# Designing a minibinder against an HPt domain

Let's begin with an arginine. It sits on a loop of our target, an HPt domain-containing protein from a Candidatus Competibacteraceae bacterium, in a site otherwise built mostly from helices. Facing it is a 93-residue minibinder. Nothing here is measured in a lab: every structure is computed, and every effect is judged from the modelled interface.

Target sequence: MVQNINSLRSDFSAVKFLPIVFNFETTLAASRDDLAIAKALFDDFRAFVLEERQVLLQSIPRIASDQETLKKRVHRLKSSSGFVGAERVSRAAAELQKRLLARDAIKSIEEALHAVIDAMQEFSSLPSFENG

Starting binder: MDKERKEFRDQLTKLSKKLDKLIEEGDEESAKFELDEFLEEIKKALSKSGNSKTGKVFISMVDSLKDEIDKYSDYFSMFYRMQFLLKVIIKIV

In silico complex, binder last:
């Protein structure tokens, strides 16, 4: 079967805009291509995600009363995940931040928070570089 | 002898606590100035520790953050990046 090259290019363009779990090229760029520093950035972010995910899980029943604290945590998560190349975490954190700033309904904020927690679980399933 | 390295790590830890305070007391009006001054302070501390390859990379990473300050209106994003980077610097040195 001869594939339509323009259709393939359109499909690849859509895939290029989709976030991936982890883009190590972003981490390398941030570390000026120093592999040891890039590995340390990843490992430290992974450890942060493991701890922070538990904090975010505990915040679910208190979304209405704790929105200012949640805004700060999500802003930090969005920034640090983007810095190290955790693209799915970053995109999910950005969506939650958007809903918090817009003061969306609590259920809408809760849905976005669950998406963040799921993305963080997915990221933390990656192996660490430690113990190499 | 690791006494000098321990003192340097202690200095960076004090700067990390100062950064935490800047984040907590954050004032949008002064955030750009406070961030820029803080990044100079970190860069000065890194320069004082000598010319290790790793130290030079960290200085370059701090310079990259300083160059981005004028491009973004979200200065707290830069504070959070520096906070994360500083924890890695402390761990490695």
């Amino acid at each position: 079967m001869v594939q339509n090259i323009n259709s393939l290019r359109s499909d690849f363009s859509a895939v290029k805009f989709l976030p991936i779990v982890f883009n190590f090229e972003t981490t390398l760029a941030a570390s000026r291509d120093d592999l040891a520093i890039a590995k340390a950035l990843f490992d430290d972010f992974r450890a942060f995600v493991l701890e922070e995910r538990q904090v975010l899980l505990q915040s679910i029943p208190r979304i209405a009363s704790d929105q200012e604290t949640l805004k700060k945590r999500v802003h930090r998560l969005k920034s640090s995940s983007g810095f190290v190349g955790a693209e799915r975490v970053s995109r999910a954190a950005a969506e939650l931040q958007k809903r918090l700033l817009a003061r969306d309904a609590i259920k809408s904020i809760e849905e976005a928070l669950h998406a963040v927690i799921d993305a963080m679980q997915e990221f933390s399933s990656l192996p660490s570089f430690e113990n190499g | 002898m690791d006494k000098e390295r321990k003192e340097f790590r202690d200095q960076l830890t004090k700067l990390s606590k100062k950064l935490d305070k800047l984040i907590e007391e954050g004032d949008e009006e002064s955030a750009k100035f406070e961030l820029d001054e803080f990044l100079e302070e970190i860069k000065k501390a890194l320069s004082k520790s000598g010319n290790s390859k790793t130290g030079k990379v960290f200085i370059s990473m701090v310079d990259s953050l300083k160059d981005e300050i004028d491009k973004y209106s979200d200065y707290f994003s830069m504070f959070y990046r520096m906070q994360f980077l500083l924890k890695v610097i402390i761990k490695i040195v």

That arginine is the target's R32. The binder's third helix lies against it and nearby I37. The fourth helix covers a largely nonpolar patch around the target's L41, F45 and F83, and reaches its H75 and R76. Each trial makes one or more swaps in the baseline, our best design so far.

## Trial 1: R81A

The binder's R81, on helix 4, rests against the target's F83. With R81A, predicted affinity declines from the baseline. Alanine only grazes the target's S79, and the hydrogen bonds from binder S77 rearrange. A methyl group probably cannot cover the aromatic ring as arginine's long side chain does.

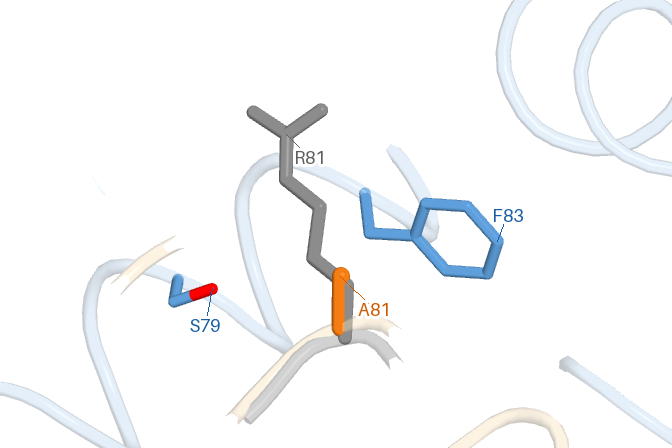
R81A near target S79 and F83, with the old side chain gray, the new one orange and the target's residues blue. Only one of the repeated predictions is pictured each time, with dashes for its possible hydrogen bonds; a bond that most other predictions lack is treated as absent in the text.

## Trial 2: Q83V

The binder's Q83, also on helix 4, only brushes the target's R76. The Q83V variant's modelled binding falls far short of the baseline's. Valine makes no lasting target contact. So small a contact loss hardly explains the drop; perhaps the beta-branched side chain suits the helix poorly.

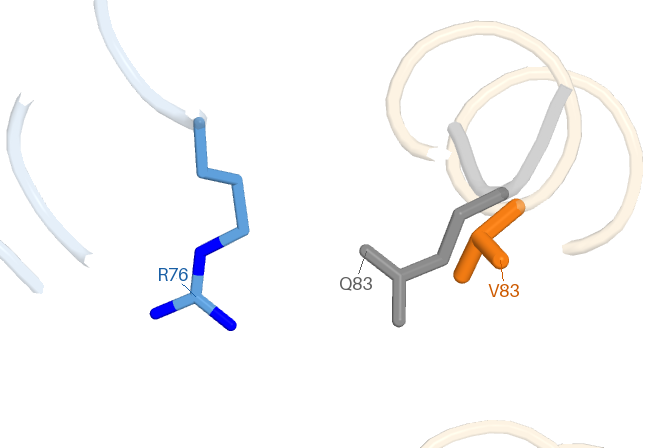
Q83V beside target R76.

## Trial 3: D74N

D74, in the binder's loop before helix 4, hydrogen-bonds to the target's H75. With D74N, the binder likely ranks far below the baseline. Asparagine loses that contact, although binder R81 gains a hydrogen bond to the target's S79 backbone. The shape hardly changes, so the charged carboxylate seems to be what suits this histidine.

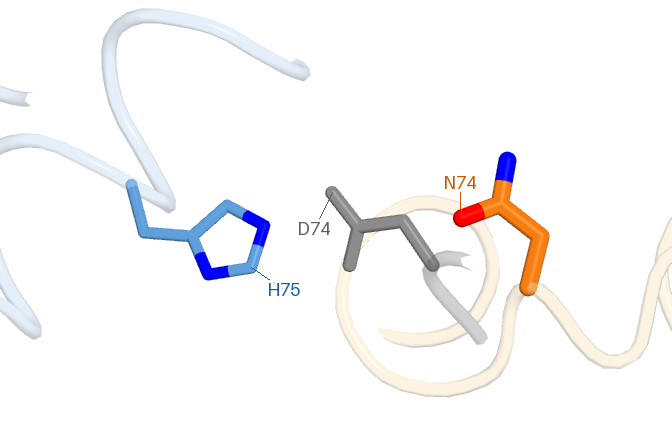
D74N beside target H75.

## Trial 4: K91G+I92V

At the end of helix 4, binder K91 forms a salt bridge with the target's D44, and I92 lies against its I37 and A40. Predicted affinity declines. Glycine holds no contact, and valine just reaches A40. Lost packing, the lost bridge or a looser helix could each contribute, and we cannot separate them.

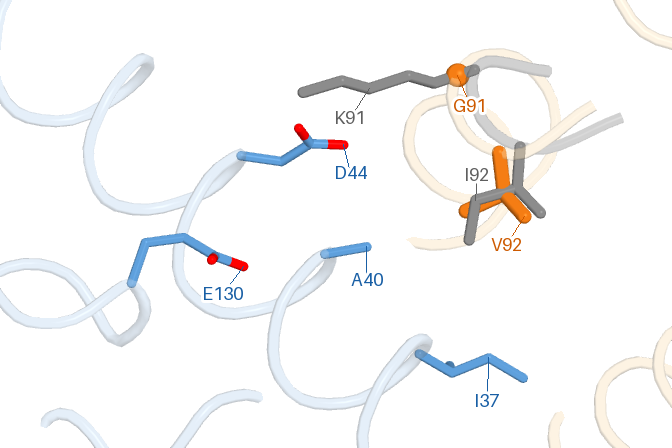
K91G+I92V with target I37, A40, D44 and E130.

## Trial 5: E24D+K91N

Binder E24, on helix 1, has no stable target contact, while K91 pairs with the target's D44. In the prediction, this variant underperforms the baseline. N91 hydrogen-bonds to D44, D24 forms a salt bridge with the target's K72, and a few contacts appear elsewhere. The new contacts don't account for the decline, and neither swap can be blamed alone.

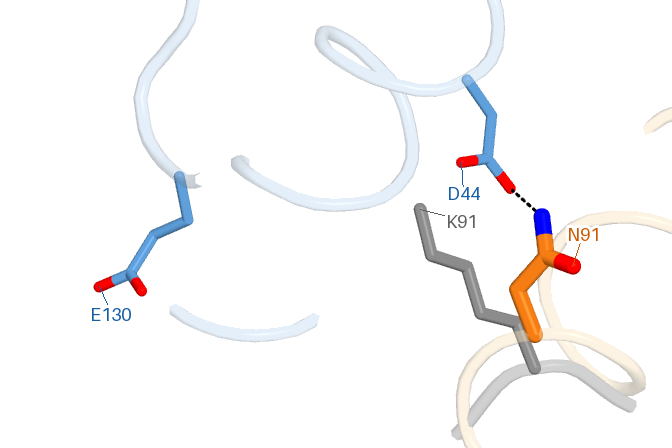
K91N with target D44 and E130.

## Trial 6: R5T+E24D

Neither R5 nor E24, both on the binder's first helix, holds on to the target. With R5T+E24D, the binder likely ranks alongside the baseline. Neither replacement makes a lasting contact, so the bridge to target K72 does not recur. These positions appear peripheral.

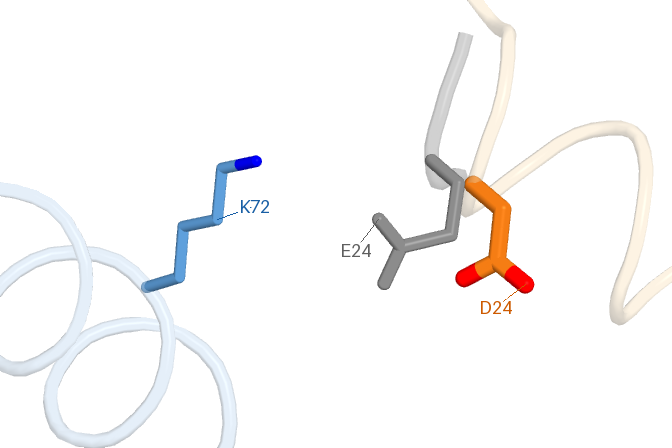
E24D with target K72.

## Trial 7: E24D+S64D

Binder E24 makes no firm contact, and S64, on helix 3, hydrogen-bonds to the target's R32. Predicted affinity improves, and both swaps enter the baseline. D64 forms a salt bridge with R32, while binder V57 loses its packing there and S60 its hydrogen bond. D24 stays clear of the target. A carboxylate is a natural partner for arginine, but S64D is not tested alone, so the gain belongs to the pair.

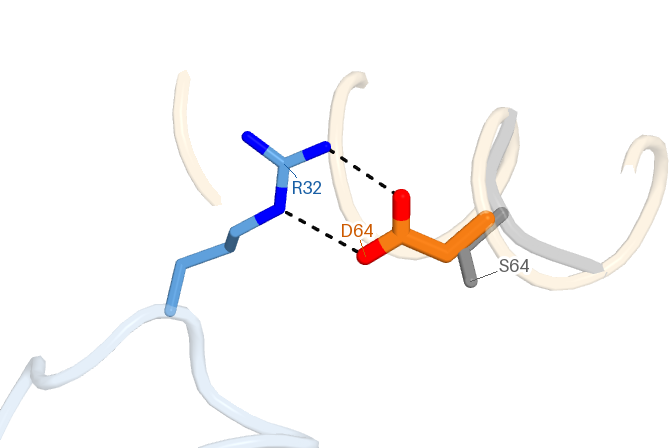
S64D beside target R32.

## Trial 8: S77G

Binder S77, early in helix 4, hydrogen-bonds to the target's S79. The S77G variant's modelled binding outperforms the baseline's, and we keep it. Glycine lightly touches the target's H75 and S79. Binder R81 takes over from Y80 in packing against S79, and V57 reaches the target's D34. Removing the side chain may let the helix settle more comfortably.

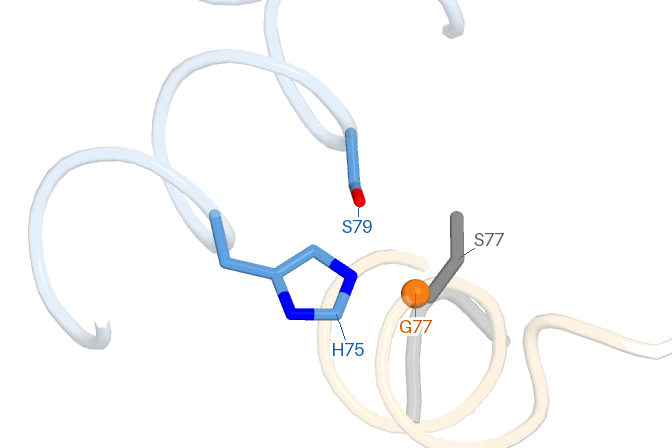
S77G near target H75 and S79.

## Trial 9: S47E

S47, on the binder's second helix, has no persistent contact with the target. With S47E, expected binding is about level with the baseline, which stays as it is. Glutamate finds no partner either, so its charge is probably too distant to matter.

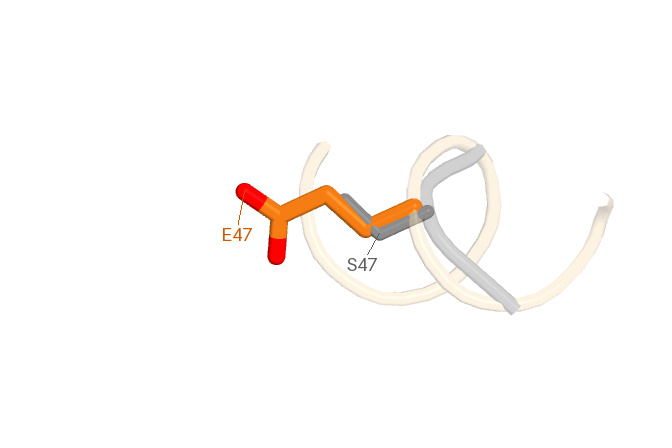
S47E, with no target residue close enough to draw.

## Trial 10: T54M+M82F

Binder T54, on helix 3, grazes the target's I37; M82, on helix 4, makes no regular contact. Predicted affinity drops below the baseline. M54 now packs against I37 and binder L65 reaches the target's F83, while F82 stays off the interface. Added packing does not explain a loss. Either larger residue might disturb how the binder's helices fit together.

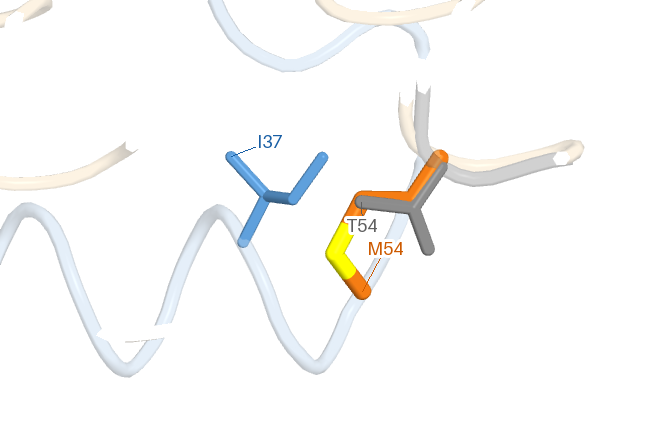
T54M beside target I37.

## Trial 11: S60L

Binder S60, on helix 3, leans on the target's R32. The S60L variant's computed binding parallels the baseline's, so the swap is not kept. Leucine leans on R32 too, with small gains and losses elsewhere. There seems to be room for bulk here, but no reward.

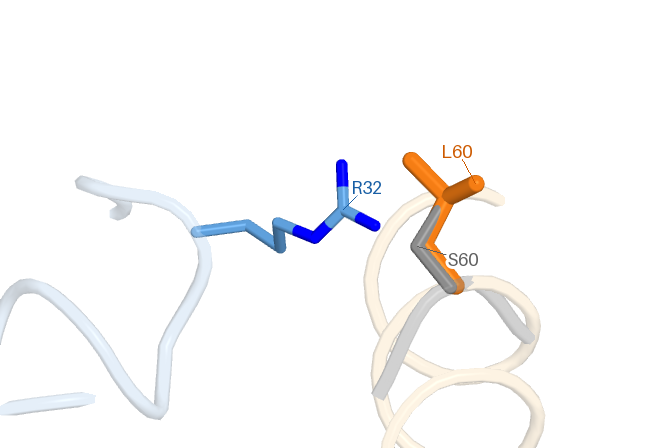
S60L beside target R32.

## Trial 12: F58M

Binder F58, on the same helix, packs against the target's I37. With F58M, the binder likely ranks below the baseline. Methionine scarcely reaches I37, and binder M61 loses contact with the target's A30. The rigid ring probably both covers I37 and supports its neighbours better than a flexible chain.

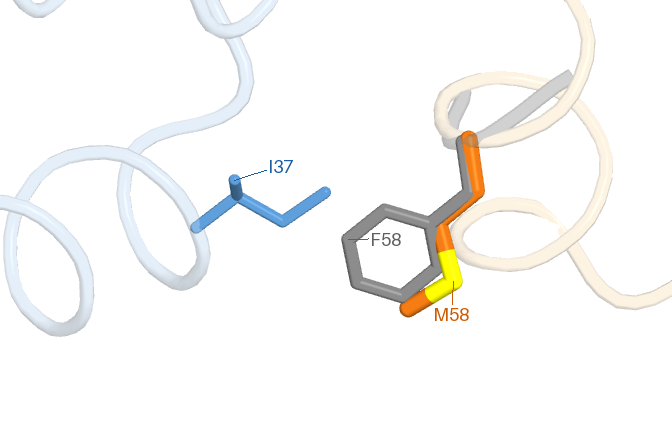
F58M beside target I37.

## Trial 13: F84K

Binder F84, on helix 4, nestles among the target's L41, D44, F45, F83 and V84. Predicted affinity falls steeply. Lysine lies against the target's F48 and S80 instead, and binder V88 and K91 lose their packing on D44. The likely cost is pulling an aromatic ring from a greasy pocket and offering a charge in its place.

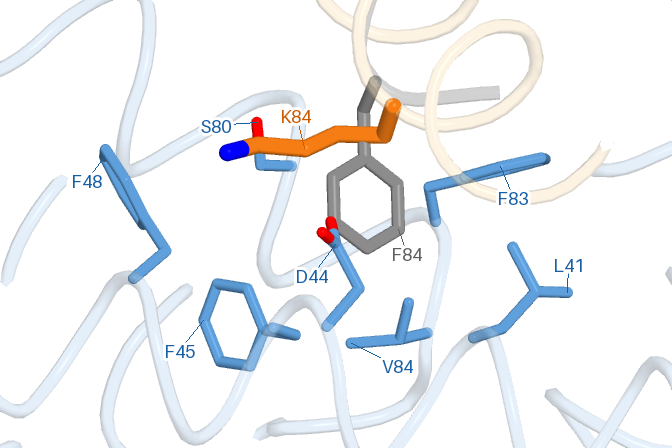
F84K among target L41, D44, F45, F48, S80, F83 and V84.

## Trial 14: R81A

In the present baseline, binder R81 lies across both S79 and F83 of the target. The R81A variant's modelled binding is far weaker than the baseline's. Alanine still touches F83, and binder L85 joins it, but binder F84 loses that contact. As in trial 1, a short side chain seems unable to fill this space.

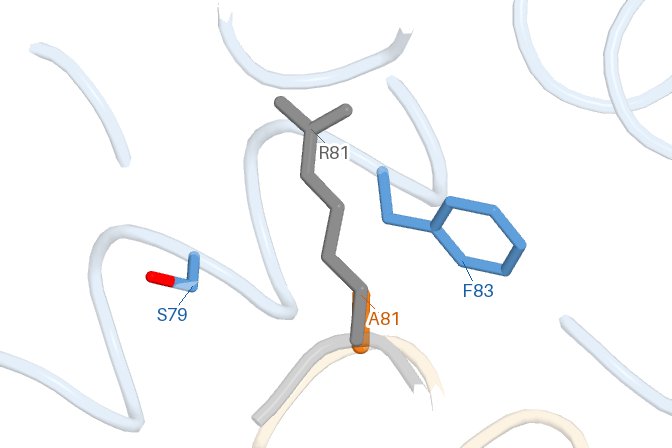
R81A near target S79 and F83.

## Trial 15: Y80E

Binder Y80, on helix 4, rests on the target's H75 and R76. With Y80E, the binder likely ranks far below the baseline. Glutamate still touches both, and even hydrogen-bonds to the target's H75 and S79. Those bonds apparently cannot replace a broad aromatic face, perhaps because glutamate must shed water to make them.

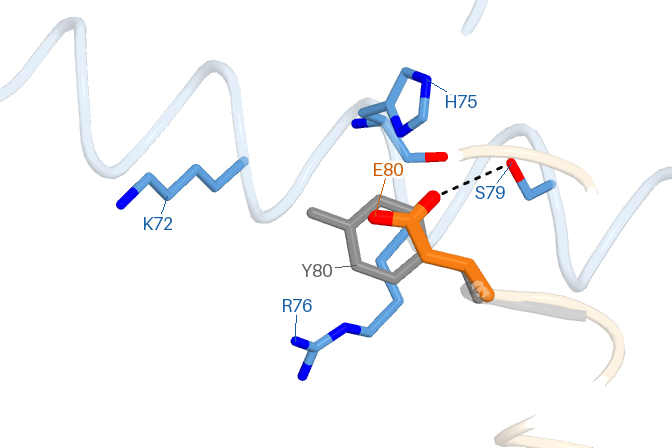
Y80E with target K72, H75, R76 and S79.

## Trial 16: S60Q

We return to binder S60 and its contact with the target's R32. With S60Q, predicted affinity shows no real departure from the baseline, and serine stays. Glutamine packs on R32 much as serine and leucine do, suggesting a position tolerant of both size and polarity.

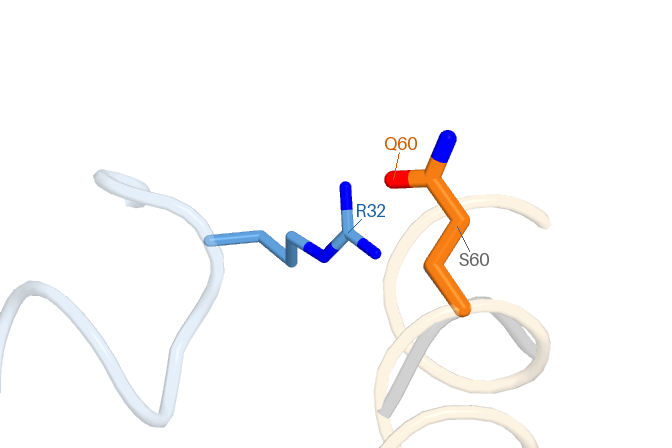
S60Q beside target R32.

## Trial 17: K91E

Binder K91 packs against the target's D44 and forms a salt bridge with it. The K91E variant's computed binding parallels the baseline's, and lysine stays. Glutamate now puts like charges close together, at no evident cost. The bridge therefore seems dispensable, which cautions us against blaming its loss for trials 4 and 5.

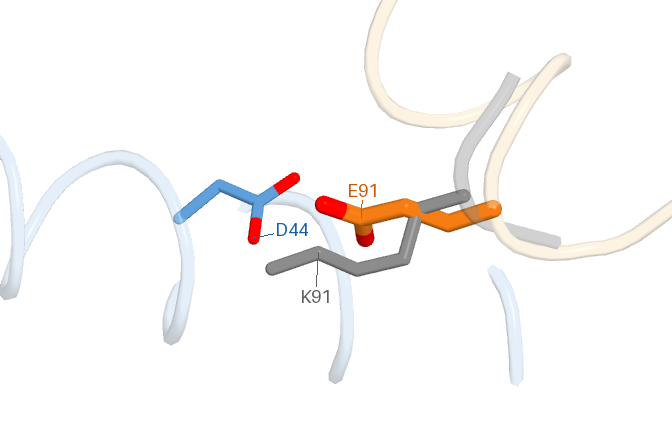
K91E beside target D44.

## Trial 18: M61Q

Binder M61, on helix 3, packs against the target's A30, S31 and I37. With M61Q, the binder likely ranks above the baseline, and we carry the swap forward. Glutamine hydrogen-bonds to the target's A30 backbone and packs on its R32 and F83. Binder V57 and S60 also gain contacts with R32. An amide plausibly satisfies a backbone group that methionine can only cover.

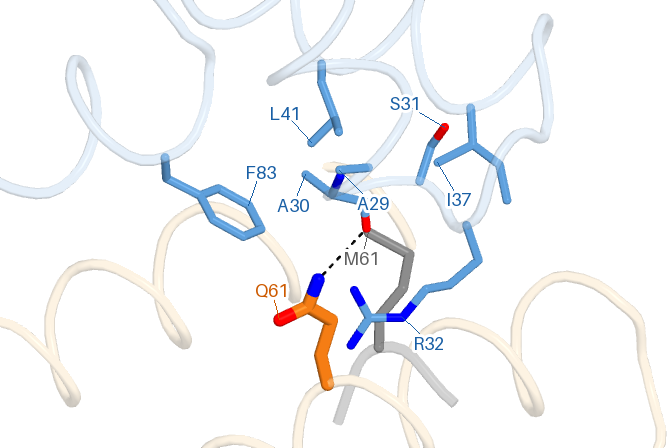
M61Q among target A29, A30, S31, R32, I37, L41 and F83.

## Trial 19: Q61R

Binder Q61 now bonds to the target's A30 backbone and rests on its R32 and F83. With Q61R, predicted affinity declines sharply. Arginine only skims those residues, and the backbone bond disappears. Binder G77 also loses a backbone hydrogen bond to the target's H75. Arginine is probably too long for this spot, and brings a positive charge near R32.

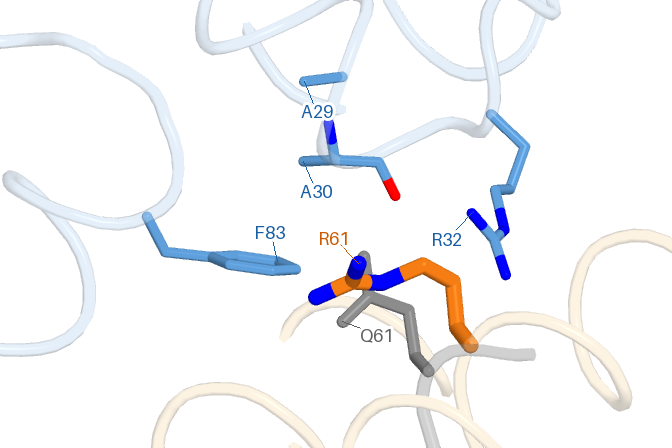
Q61R near target A29, A30, R32 and F83.

## What this target wants

Our best design is the one from trial 18, carrying E24D+M61Q+S64D+S77G. It is predicted to bind far better than the starting design, with a confidently modelled interface.

Final binder: MDKERKEFRDQLTKLSKKLDKLIDEGDEESAKFELDEFLEEIKKALSKSGNSKTGKVFISQVDDLKDEIDKYSDYFGMFYRMQFLLKVIIKIV

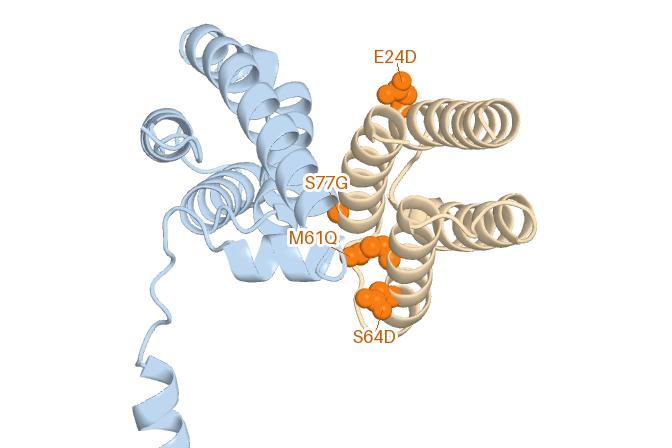
The final complex, with the target pale blue, the binder pale orange and side chains that differ from the start as orange spheres.

On the binder's fourth helix, the predictions favor aromatic rings at 84, in the pocket around target L41 and F45, and at 80, against target H75 and R76. They favor a long arginine at 81 over the target's F83, glycine at 77, and glutamine over valine at 83. In the preceding loop, they prefer aspartate at 74 for the target's H75. Binder V88 and I92 extend the nonpolar contact, though neither is tested alone.

On the third helix, they favor phenylalanine at 58 against target I37 and glutamine at 61 for the target's A30 backbone. Aspartate at 64 pairs with target R32, with its predicted benefit seen only alongside E24D. Binder positions 47 and 60 tolerate the swaps tried, and 91 tolerates a charge reversal.

The predictions argue against replacing the aromatic rings with charged or flexible chains, trimming binder R81, neutralizing D74 or placing arginine at 61. Extra hydrogen bonds alone are a poor guide: this target appears to reward polar contacts only when the aromatic packing stays intact.